Client: I'm looking at a small helical binder against a MalT-like TPR region domain-containing protein from Bacillus. The sequences I have are these.
Target sequence: MDAVKEHDEKYALARWHLAHRDVQEATKHLRELTGADFEHANQAAFDLSLQYKRLNEWDEAVRIWETLFESSDVHLALKAGIELAKCKEHRQKDAKSALSITESLLSFSSLSERDTKRA
Starting binder: VIEELEKIIEIIKAALKGIDDEIVEDFEEVLKILSRIAKRSGDEEILREVVRLLDKAARKLANYMERKNNS

The two are predicted to dock like this:
């Protein structure tokens, strides 16, 4: 039995539920994927963080965003950093932290990679 | 400072309307964050940092547009 293929199938099912606006079922599947090692693990974590945000589970969402922000996945680090900065500004009223994160976002190579030709 | 911020934001928004690229969403989120910080802060030091970061964002956008037009 290949646990990686089972995780991929569960993630695809979660994505199908999100596409059909079955948020509760999608969140259930995404939660079960927490900590799993598979190709889409980082994207699944980010998807879950958005559901935690929707559910006002801010501590859990922030934990995921901090992990992704420090990861080597530059695209998801950018997305997570945006969410962190919004949270710092809005919920924690910490303008200095939000500004520091924003400056890091503007320096991310993913913005530079998107600025380069069609890759 | 607030008036300067609003002018820079409008310039960036106008430039973004000419771009059909997912990078627009990232720049729009950055603008929202900076605008909310500026609206809530009475601290001149923080407002000056918002202006500096808006200028930095405008420079990255200008570089993107220059490369796009040259391709």
């Amino acid at each position: 039995m290949d646990a990686v293929k089972e995780h991929d199938e569960k993630y695809a099912l979660a994505r199908w539920h999100l596409a059909h606006r079955d948020v509760q079922e999608a969140t259930k599947h995404l939660r079960e994927l927490t900590g799993a090692d598979f190709e889409h693990a980082n994207q699944a974590a980010f998807d879950l963080s958005l559901q935690y945000k929707r559910l006002n589970e801010w501590d859990e969402a922030v934990r995921i965003w901090e992990t992704l922000f420090e990861s080597s996945d530059v695209h998801l680090a950018l997305k997570a950093g945006i969410e962190l900065a919004k949270c710092k500004e809005h919920r924690q009223k910490d303008a200095k932290s939000a500004l520091s994160i924003t400056e890091s976002l503007l320096s991310f190579s993913s913005l530079s990679e998107r600025d380069t030709k069609r890759a | 400072v607030i008036e300067e911020l609003e002018k820079i934001i409008e310039i960036i928004k106008a430039a973004l309307k000419g771009i059909d690229d997912e990078i627009v969403e990232d720049f729009e989120e950055v603008l929202k964050i900076l605008s909310r910080i500026a609206k809530r802060s009475g601290d001149e030091e923080i407002l000056r940092e918002v202006v500096r970061l808006l200028d930095k964002a405008a420079r990255k956008l200008a570089n993107y547009m220059e490369r796009k037009n040259n391709s």
What kind of target is this, and where does the binder sit?

Consultant: TPR proteins are built from repeated pairs of helices, and the sequence shown may be only one domain of a longer protein. The binder is a 71-residue minibinder. Every structure and every binding outcome we discuss is computed; none has been measured.

The modelled site is greasy in the middle and charged around it. Target residues I82, A85, A95, L99, L106 and L111 offer hydrophobic surface. Around them lie positive K86, K93 and R114, and negative E89, E103 and D115. The binder meets this with its helices 2 and 3, while helix 1 makes no direct contact. From helix 2, binder E29 pairs with target K86, and R36 and R40 pair with E89. From helix 3, L53 nestles among L99, T102, E103 and L106, while R52 and K56 pair with E103.

Client: Take L53H + R67L, both on helix 3. What is the impact on predicted binding strength?

Consultant: Predicted binding strength decreases, by a large margin, so the starting design stays the current lead. L53 sits against target L99, T102, E103 and L106, and R67 only grazes S112. With both mutations the model no longer places the binder confidently, so there are no new contacts to read. Histidine is more polar than leucine, which probably suits this greasy spot poorly, though R67L changed too.

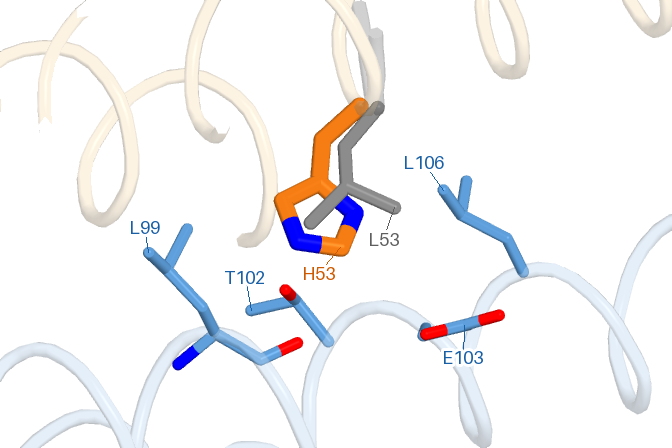
Close-up of L53H, with the old side chain in gray, the new one in orange and target residues L99, T102, E103 and L106 in blue. Each close-up shows one of several predicted models, with close polar atoms joined by dashes; the description keeps to bonds found in a majority of the models.

Client: What's the predicted binding outcome of K56I + Y64H, also on helix 3?

Consultant: No meaningful shift is predicted, and the lead is unchanged. K56 pairs with target E103 and lies against L106. I56 gives up the charge pair but keeps L106. Y64 has no lasting contact, and neither does H64. Binder R52 also pairs with E103, which may be why losing K56's charge costs little.

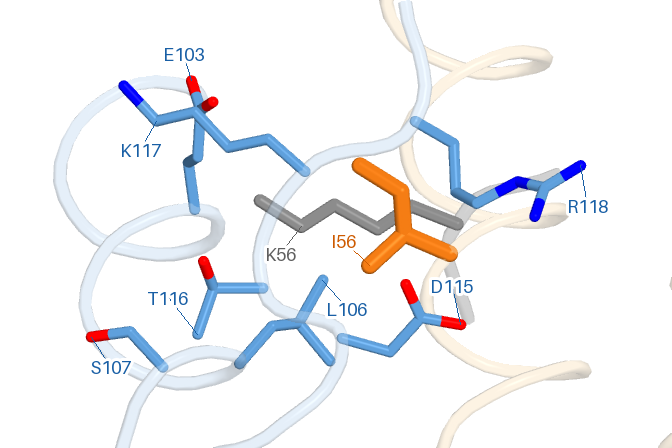
Close-up of K56I, with target residues E103, L106 and S107 among those drawn.

Client: Sort K56N + Y64E into stronger binder, weaker binder or no change.

Consultant: Weaker binder, by prediction, so the lead stands. N56 loses both the charge pair with target E103 and the contact with L106, while E64 merely brushes L111. The whole binder also shifts: I23 and F27 pick up new neighbours, but R52 loses E103 and L53 loses L106. Asparagine is short and uncharged, so it likely replaces neither half of lysine's role. Y64E may share the blame.

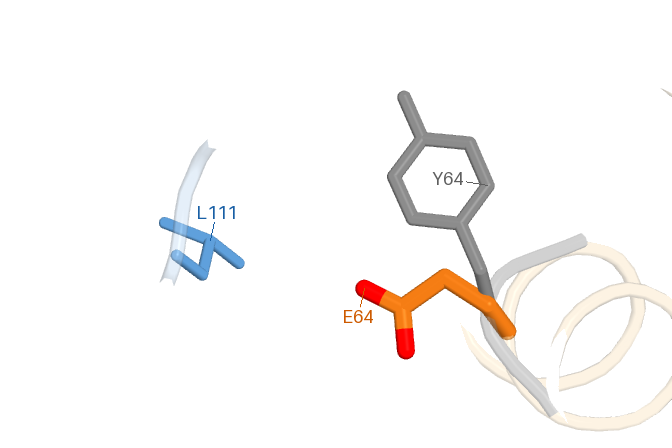
Close-up of Y64E, the old binder laid onto the new pose, with target residue L111.

Client: E29R + K60A touches helix 2 and helix 3 together. How does it change predicted binding strength?

Consultant: Predicted binding strength decreases, and the lead is kept. E29 rests on target I82 and pairs with K86; R29 keeps I82 but loses the pairing. K60's side chain hydrogen-bonds to the backbone of L106 and to S112, and it also covers L106. A60 does none of this. A positive arginine near positive K86 and a short alanine both look unfavorable, but the design can't separate them.

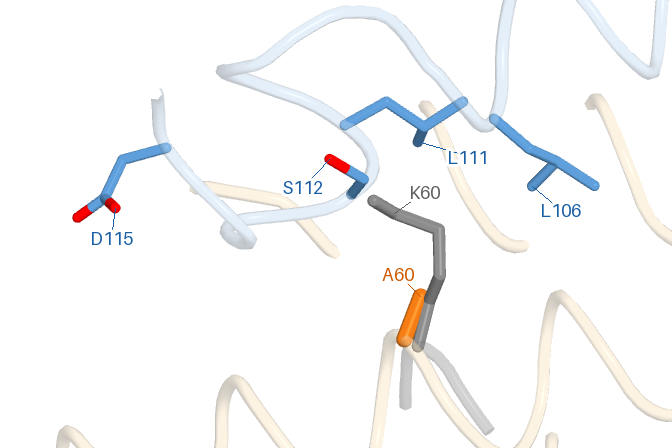
Close-up of K60A, with target residues L106, L111, S112 and D115.

Client: What's the predicted binding outcome of I23V + D26F, both on helix 2?

Consultant: An improvement, and a large one in the predictions, so this design becomes the current lead. D26 formed a salt bridge with target K79. F26 gives that up and lies across L78, I82, L105 and L106 instead. I23 touched L111, whereas V23 has no lasting contact. Phenylalanine's broad greasy surface may be worth more here than one charge pair, but the two mutations arrived together, so that is tentative.

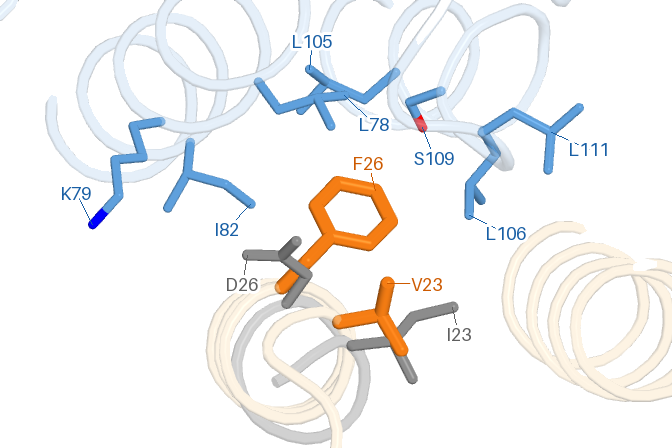
Close-up of D26F and I23V, with target residues including L78, K79, I82, L105, L106 and L111.

Client: On that lead, sort E29I + L53A: stronger, weaker or no change?

Consultant: Weaker binder, with a large predicted loss, so the lead holds. I29 stays on target I82 but drops the K86 salt bridge. A53 only skims E103 and L106, where L53 had sat firmly against L99, T102 and E103. R52 and K56 also lose their salt bridges with E103. Alanine is probably too small to fill leucine's place, though E29I may contribute.

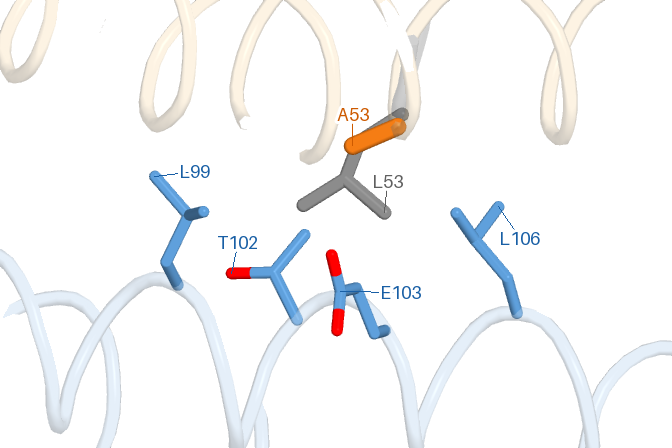
Close-up of L53A, with target residues L99, T102, E103 and L106.

Client: And going larger at that position, with L53F + K60I? What happens to predicted binding strength?

Consultant: It decreases, again by a large margin, and the lead is unchanged. The model gives no trustworthy placement for this design, so the new contacts are unknown. What is at stake is L53's fit against target L99, T102 and E103, plus K60's contact with L106 and hydrogen bond to its backbone. Phenylalanine is bulkier than leucine and may not fit, while isoleucine can't make K60's side-chain hydrogen bond. Either could matter.

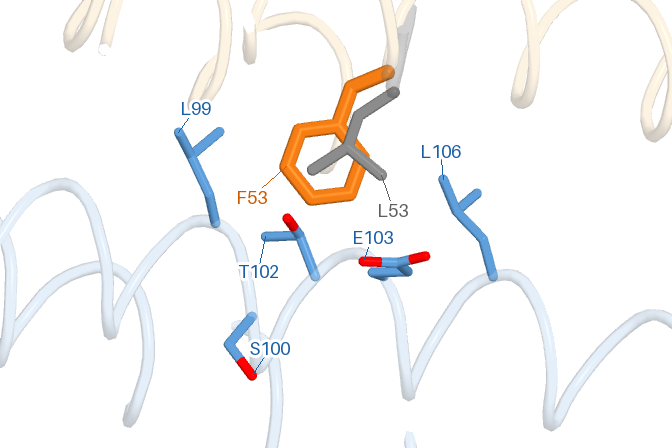
Close-up of L53F, with target residues L99, S100, T102, E103 and L106.

Client: What's the predicted binding outcome of E25D on helix 2 with K56R on helix 3?

Consultant: No meaningful shift in the predictions, so the lead stays. In this lead K56 pairs with target E103, hydrogen-bonds to S107 and covers L106. R56 keeps the first two and loses the L106 contact. Position 25 has no lasting contact with either residue. Both swaps preserve charge, which likely explains the flat result.

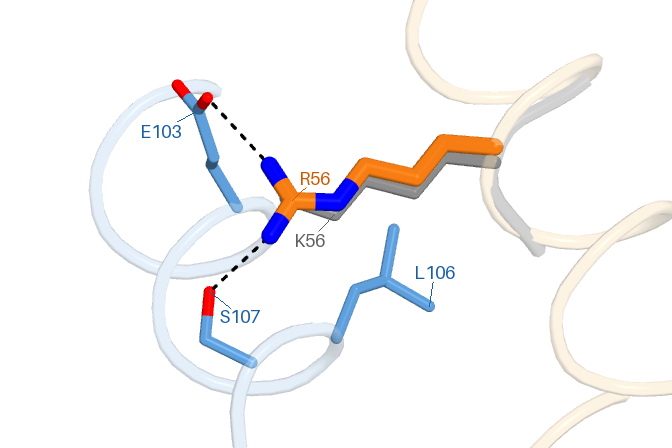
Close-up of K56R, with target residues E103, L106 and S107.

Client: Sort V1M + V30I. The first is in the loop at the start of the chain, the second on helix 2.

Consultant: Stronger binder, by prediction, and it becomes the current lead. V30 made only light contact with target I82 and T102. I30 settles firmly against both and reaches L105 as well. Position 1 touches nothing on the target before or after. Isoleucine's slightly larger greasy side chain is the likelier reason, although V1M was not tested apart from it.

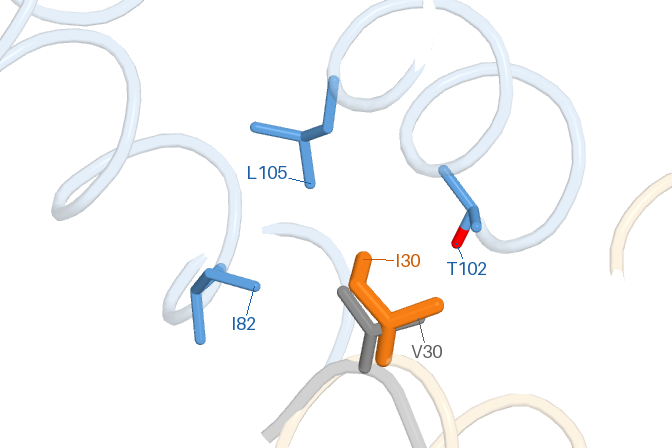
Close-up of V30I, with target residues I82, T102 and L105.

Client: Now I11E on helix 1 with N63A on helix 3. What is the impact on predicted binding strength?

Consultant: Predicted binding strength is unaffected, and the lead is kept. Neither position has a lasting target contact before or after. Elsewhere, binder R40 gains a side-chain hydrogen bond to the backbone of target E89, with no visible benefit. With no contact to lose at either site, a flat result is unsurprising.

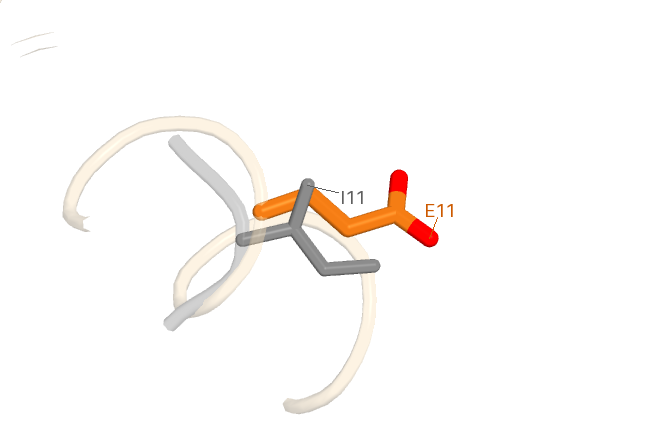
Close-up of I11E; no target residue is close enough to be drawn.

Client: What about K32G + A38S, both on helix 2? What's the predicted binding outcome?

Consultant: No meaningful shift is predicted, so the lead remains. Although helix 2 is central to the interface, neither of these positions holds a target residue, and the mutations don't change that. R40 again gains the hydrogen bond to the backbone of E89. Glycine generally loosens helices, but no cost to binding shows up here.

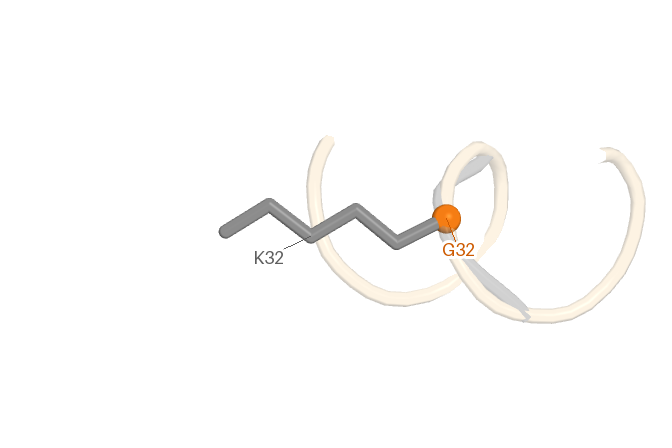
Close-up of K32G; no target residue is close enough to be drawn.

Client: Sort V50M + A57V, two larger side chains on helix 3.

Consultant: Weaker binder in the predictions, and the lead holds. M50 makes firmer contact with target L99 than V50 did, and V57 stays against L106 as A57 had. Around them, though, I30 loses I82 and L105 while gaining L106, and L34 loses T102. The added bulk may disturb a close fit, but the contacts give no clear answer, and the two mutations can't be told apart.

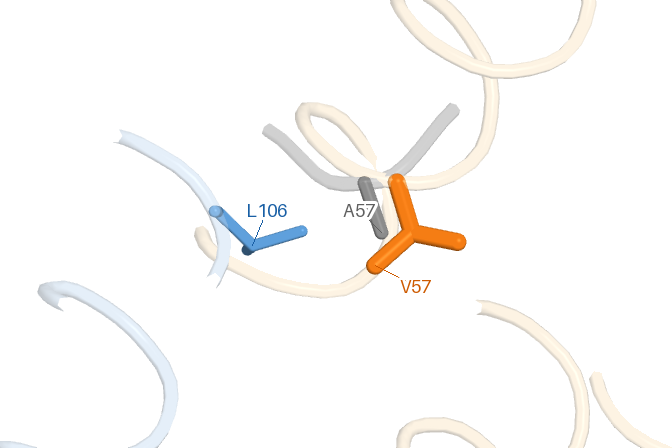
Close-up of A57V, with target residue L106.

Client: How does K56L + K60Y affect predicted binding strength?

Consultant: It decreases, so the lead stays. L56 keeps target L106 but loses the salt bridge with E103 and the hydrogen bond to S107. K60 had hydrogen-bonded to the backbone of L106 and F108; Y60 bonds to the backbone of S109 instead and moves over to S109, S110 and E113. The binder shifts, and V23, F26 and F27 all lose L111. Tyrosine's bulky ring probably can't stand in for a slim, charged lysine, but K56L may add to the loss.

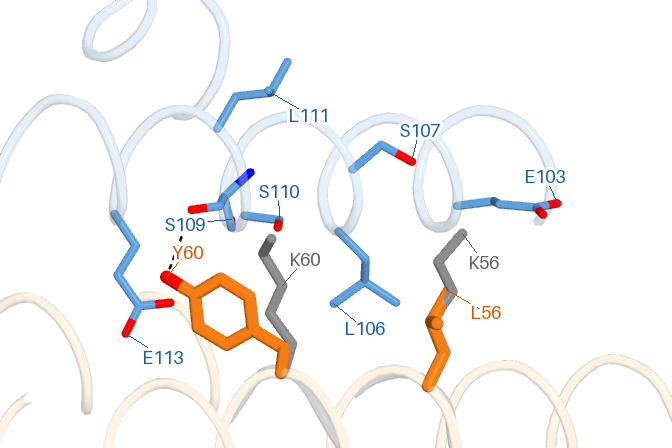
Close-up of K60Y and K56L, with target residues including E103, L106, S109, L111 and E113.

Client: What's the predicted binding outcome of F27Y on helix 2 with K68H on helix 3?

Consultant: No meaningful shift, by prediction, and the lead is unchanged. F27 lies against target L111, and Y27 loses that contact. Position 68 touches nothing either way. R40 gains contact with K93. In the lead, V23, F26 and K60 also reach L111, so F27 may be partly redundant there.

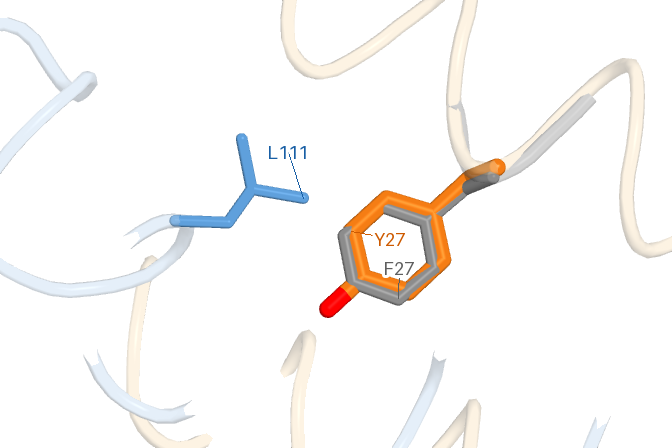
Close-up of F27Y, with target residue L111.

Client: Sort V23D + F26M, back on helix 2.

Consultant: Weaker binder, as predicted, so the lead is kept. D23 still sits against target L111. M26 keeps I82 and L111 and adds L78, but loses L105 and L106. R67 gains a salt bridge with E113, which doesn't rescue the design. Placing a negative charge against greasy L111 is a plausible cost, but F26M can't be ruled out.

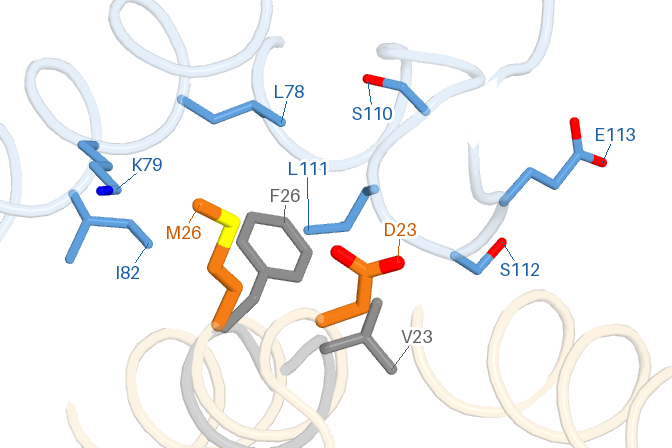
Close-up of F26M and V23D, with target residues including L78, I82, L111, S112 and E113.

Client: R40K on helix 2 with K56I on helix 3: what is the impact on predicted binding strength?

Consultant: Predicted binding strength is unaffected, and the lead stays. K40 forms a salt bridge with target E89 while remaining close to K93, a like charge. I56 again keeps L106 and gives up E103 and S107. Lysine and arginine share a positive charge, so either probably suits E89. This also echoes the earlier flat result with K56I.

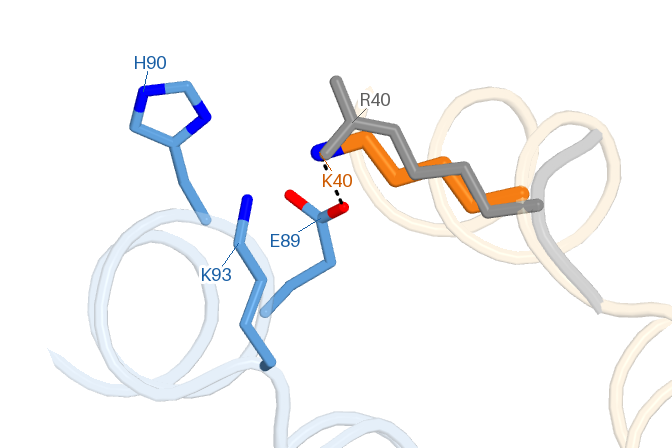
Close-up of R40K, with target residues E89, H90 and K93.

Client: What's the predicted binding outcome of F26N on helix 2 with G42S in a loop?

Consultant: An improvement is predicted, and this design becomes the current lead. The contacts don't readily explain it. F26 covered target I82, L105, L106 and L111, while N26 touches only L78 and I82. In partial exchange, I30 gains L106 and R67 hydrogen-bonds to the backbone of S112, though I30 loses I82 and T102. S42 makes no target contact, like G42. So broad greasy cover at position 26 isn't essential, and G42S may have helped in a way the contacts don't show.

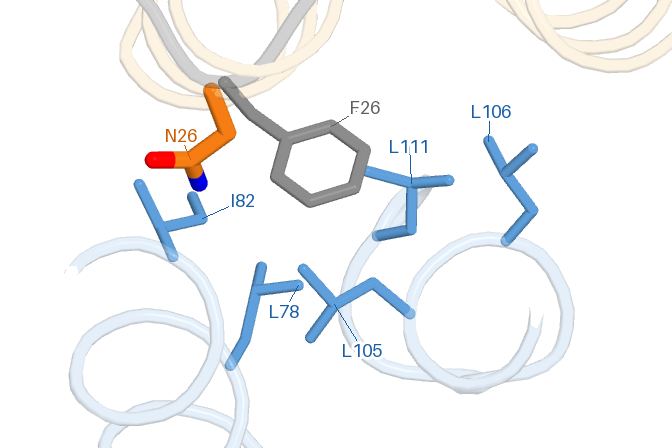
Close-up of F26N, with target residues L78, I82, L105, L106 and L111.

Client: Sort E29F + E49L, which removes a negative charge from each of the two helices.

Consultant: Weaker binder, with a large predicted loss, so the lead holds. F29 stays on target I82 but loses the K86 salt bridge. L49 still touches L99 and no longer sits near E103, a like charge. Removing that repulsion might be expected to help, yet the design fares much worse. Losing the pairing with K86 is a likely contributor, with E49L's share unknown.

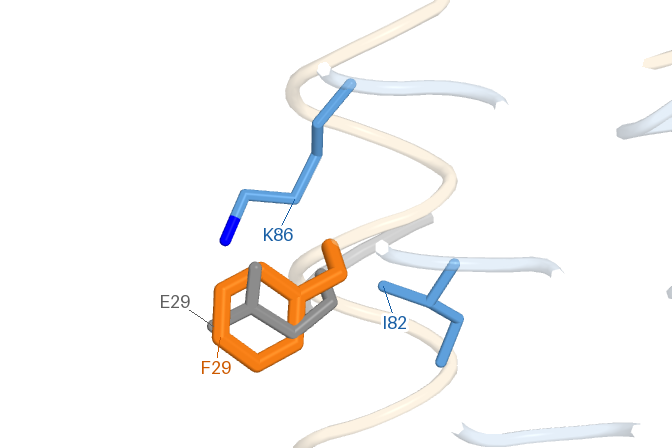
Close-up of E29F, with target residues I82 and K86.

Client: And E6R + K13E, both on helix 1? What happens to predicted binding strength?

Consultant: It is unaffected, and the lead stays. Neither position meets the target before or after. The only change at the interface is that binder E22 comes near D115, a like charge, without a visible penalty. Distance from the target probably accounts for the flat result.

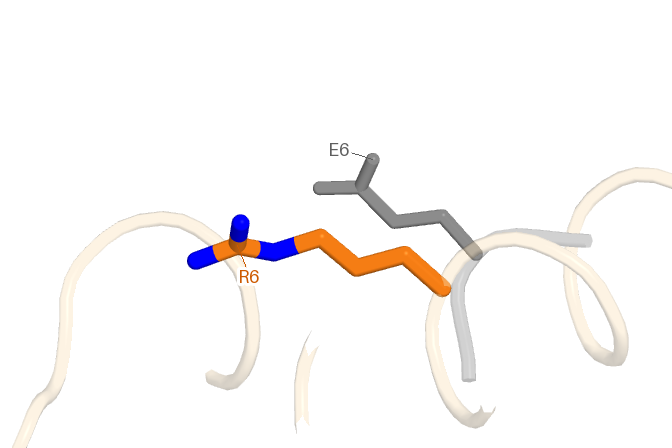
Close-up of E6R; no target residue is close enough to be drawn.

Client: So which design comes out best overall?

Consultant: The one carrying I23V, D26N, V1M, V30I and G42S relative to the start. Its predicted binding is far stronger than the starting design's.
Final design: MIEELEKIIEIIKAALKGIDDEVVENFEEILKILSRIAKRSSDEEILREVVRLLDKAARKLANYMERKNNS

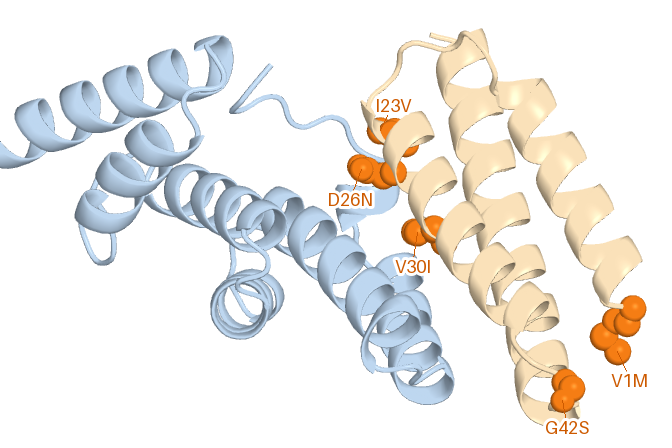
The whole final complex, target in pale blue and binder in pale orange, with side chains that differ from the start as orange spheres.

Client: What does this target want from a binder?

Consultant: The predictions favor two helices that set greasy side chains against the target's hydrophobic centre and matched charges around it. Position 53 is the most demanding. Leucine fits beside L99, T102, E103 and L106, and every design with histidine, alanine or phenylalanine there is predicted to be much weaker, though each had a partner mutation.

At position 29, keep the glutamate facing K86: arginine, isoleucine and phenylalanine all appear only in weaker designs, again with partners. At 60, lysine looks best for reaching the backbone of L106, since alanine, isoleucine and tyrosine all coincide with losses. Position 40 wants a positive charge for E89, and lysine serves as well as arginine.

Position 56 is more forgiving. Arginine and isoleucine are tolerated, but asparagine, which loses L106, appears in a weaker design. Position 30 favors isoleucine over valine. At 23, valine is the safer choice than aspartate beside L111. Position 26 remains open: phenylalanine and asparagine each arrived with an improvement, so no simple rule fits.

Avoid extra bulk at 50 and 57 together, and avoid trading away the charges that face K86. Changes on helix 1, away from the target, appear to matter little to predicted binding.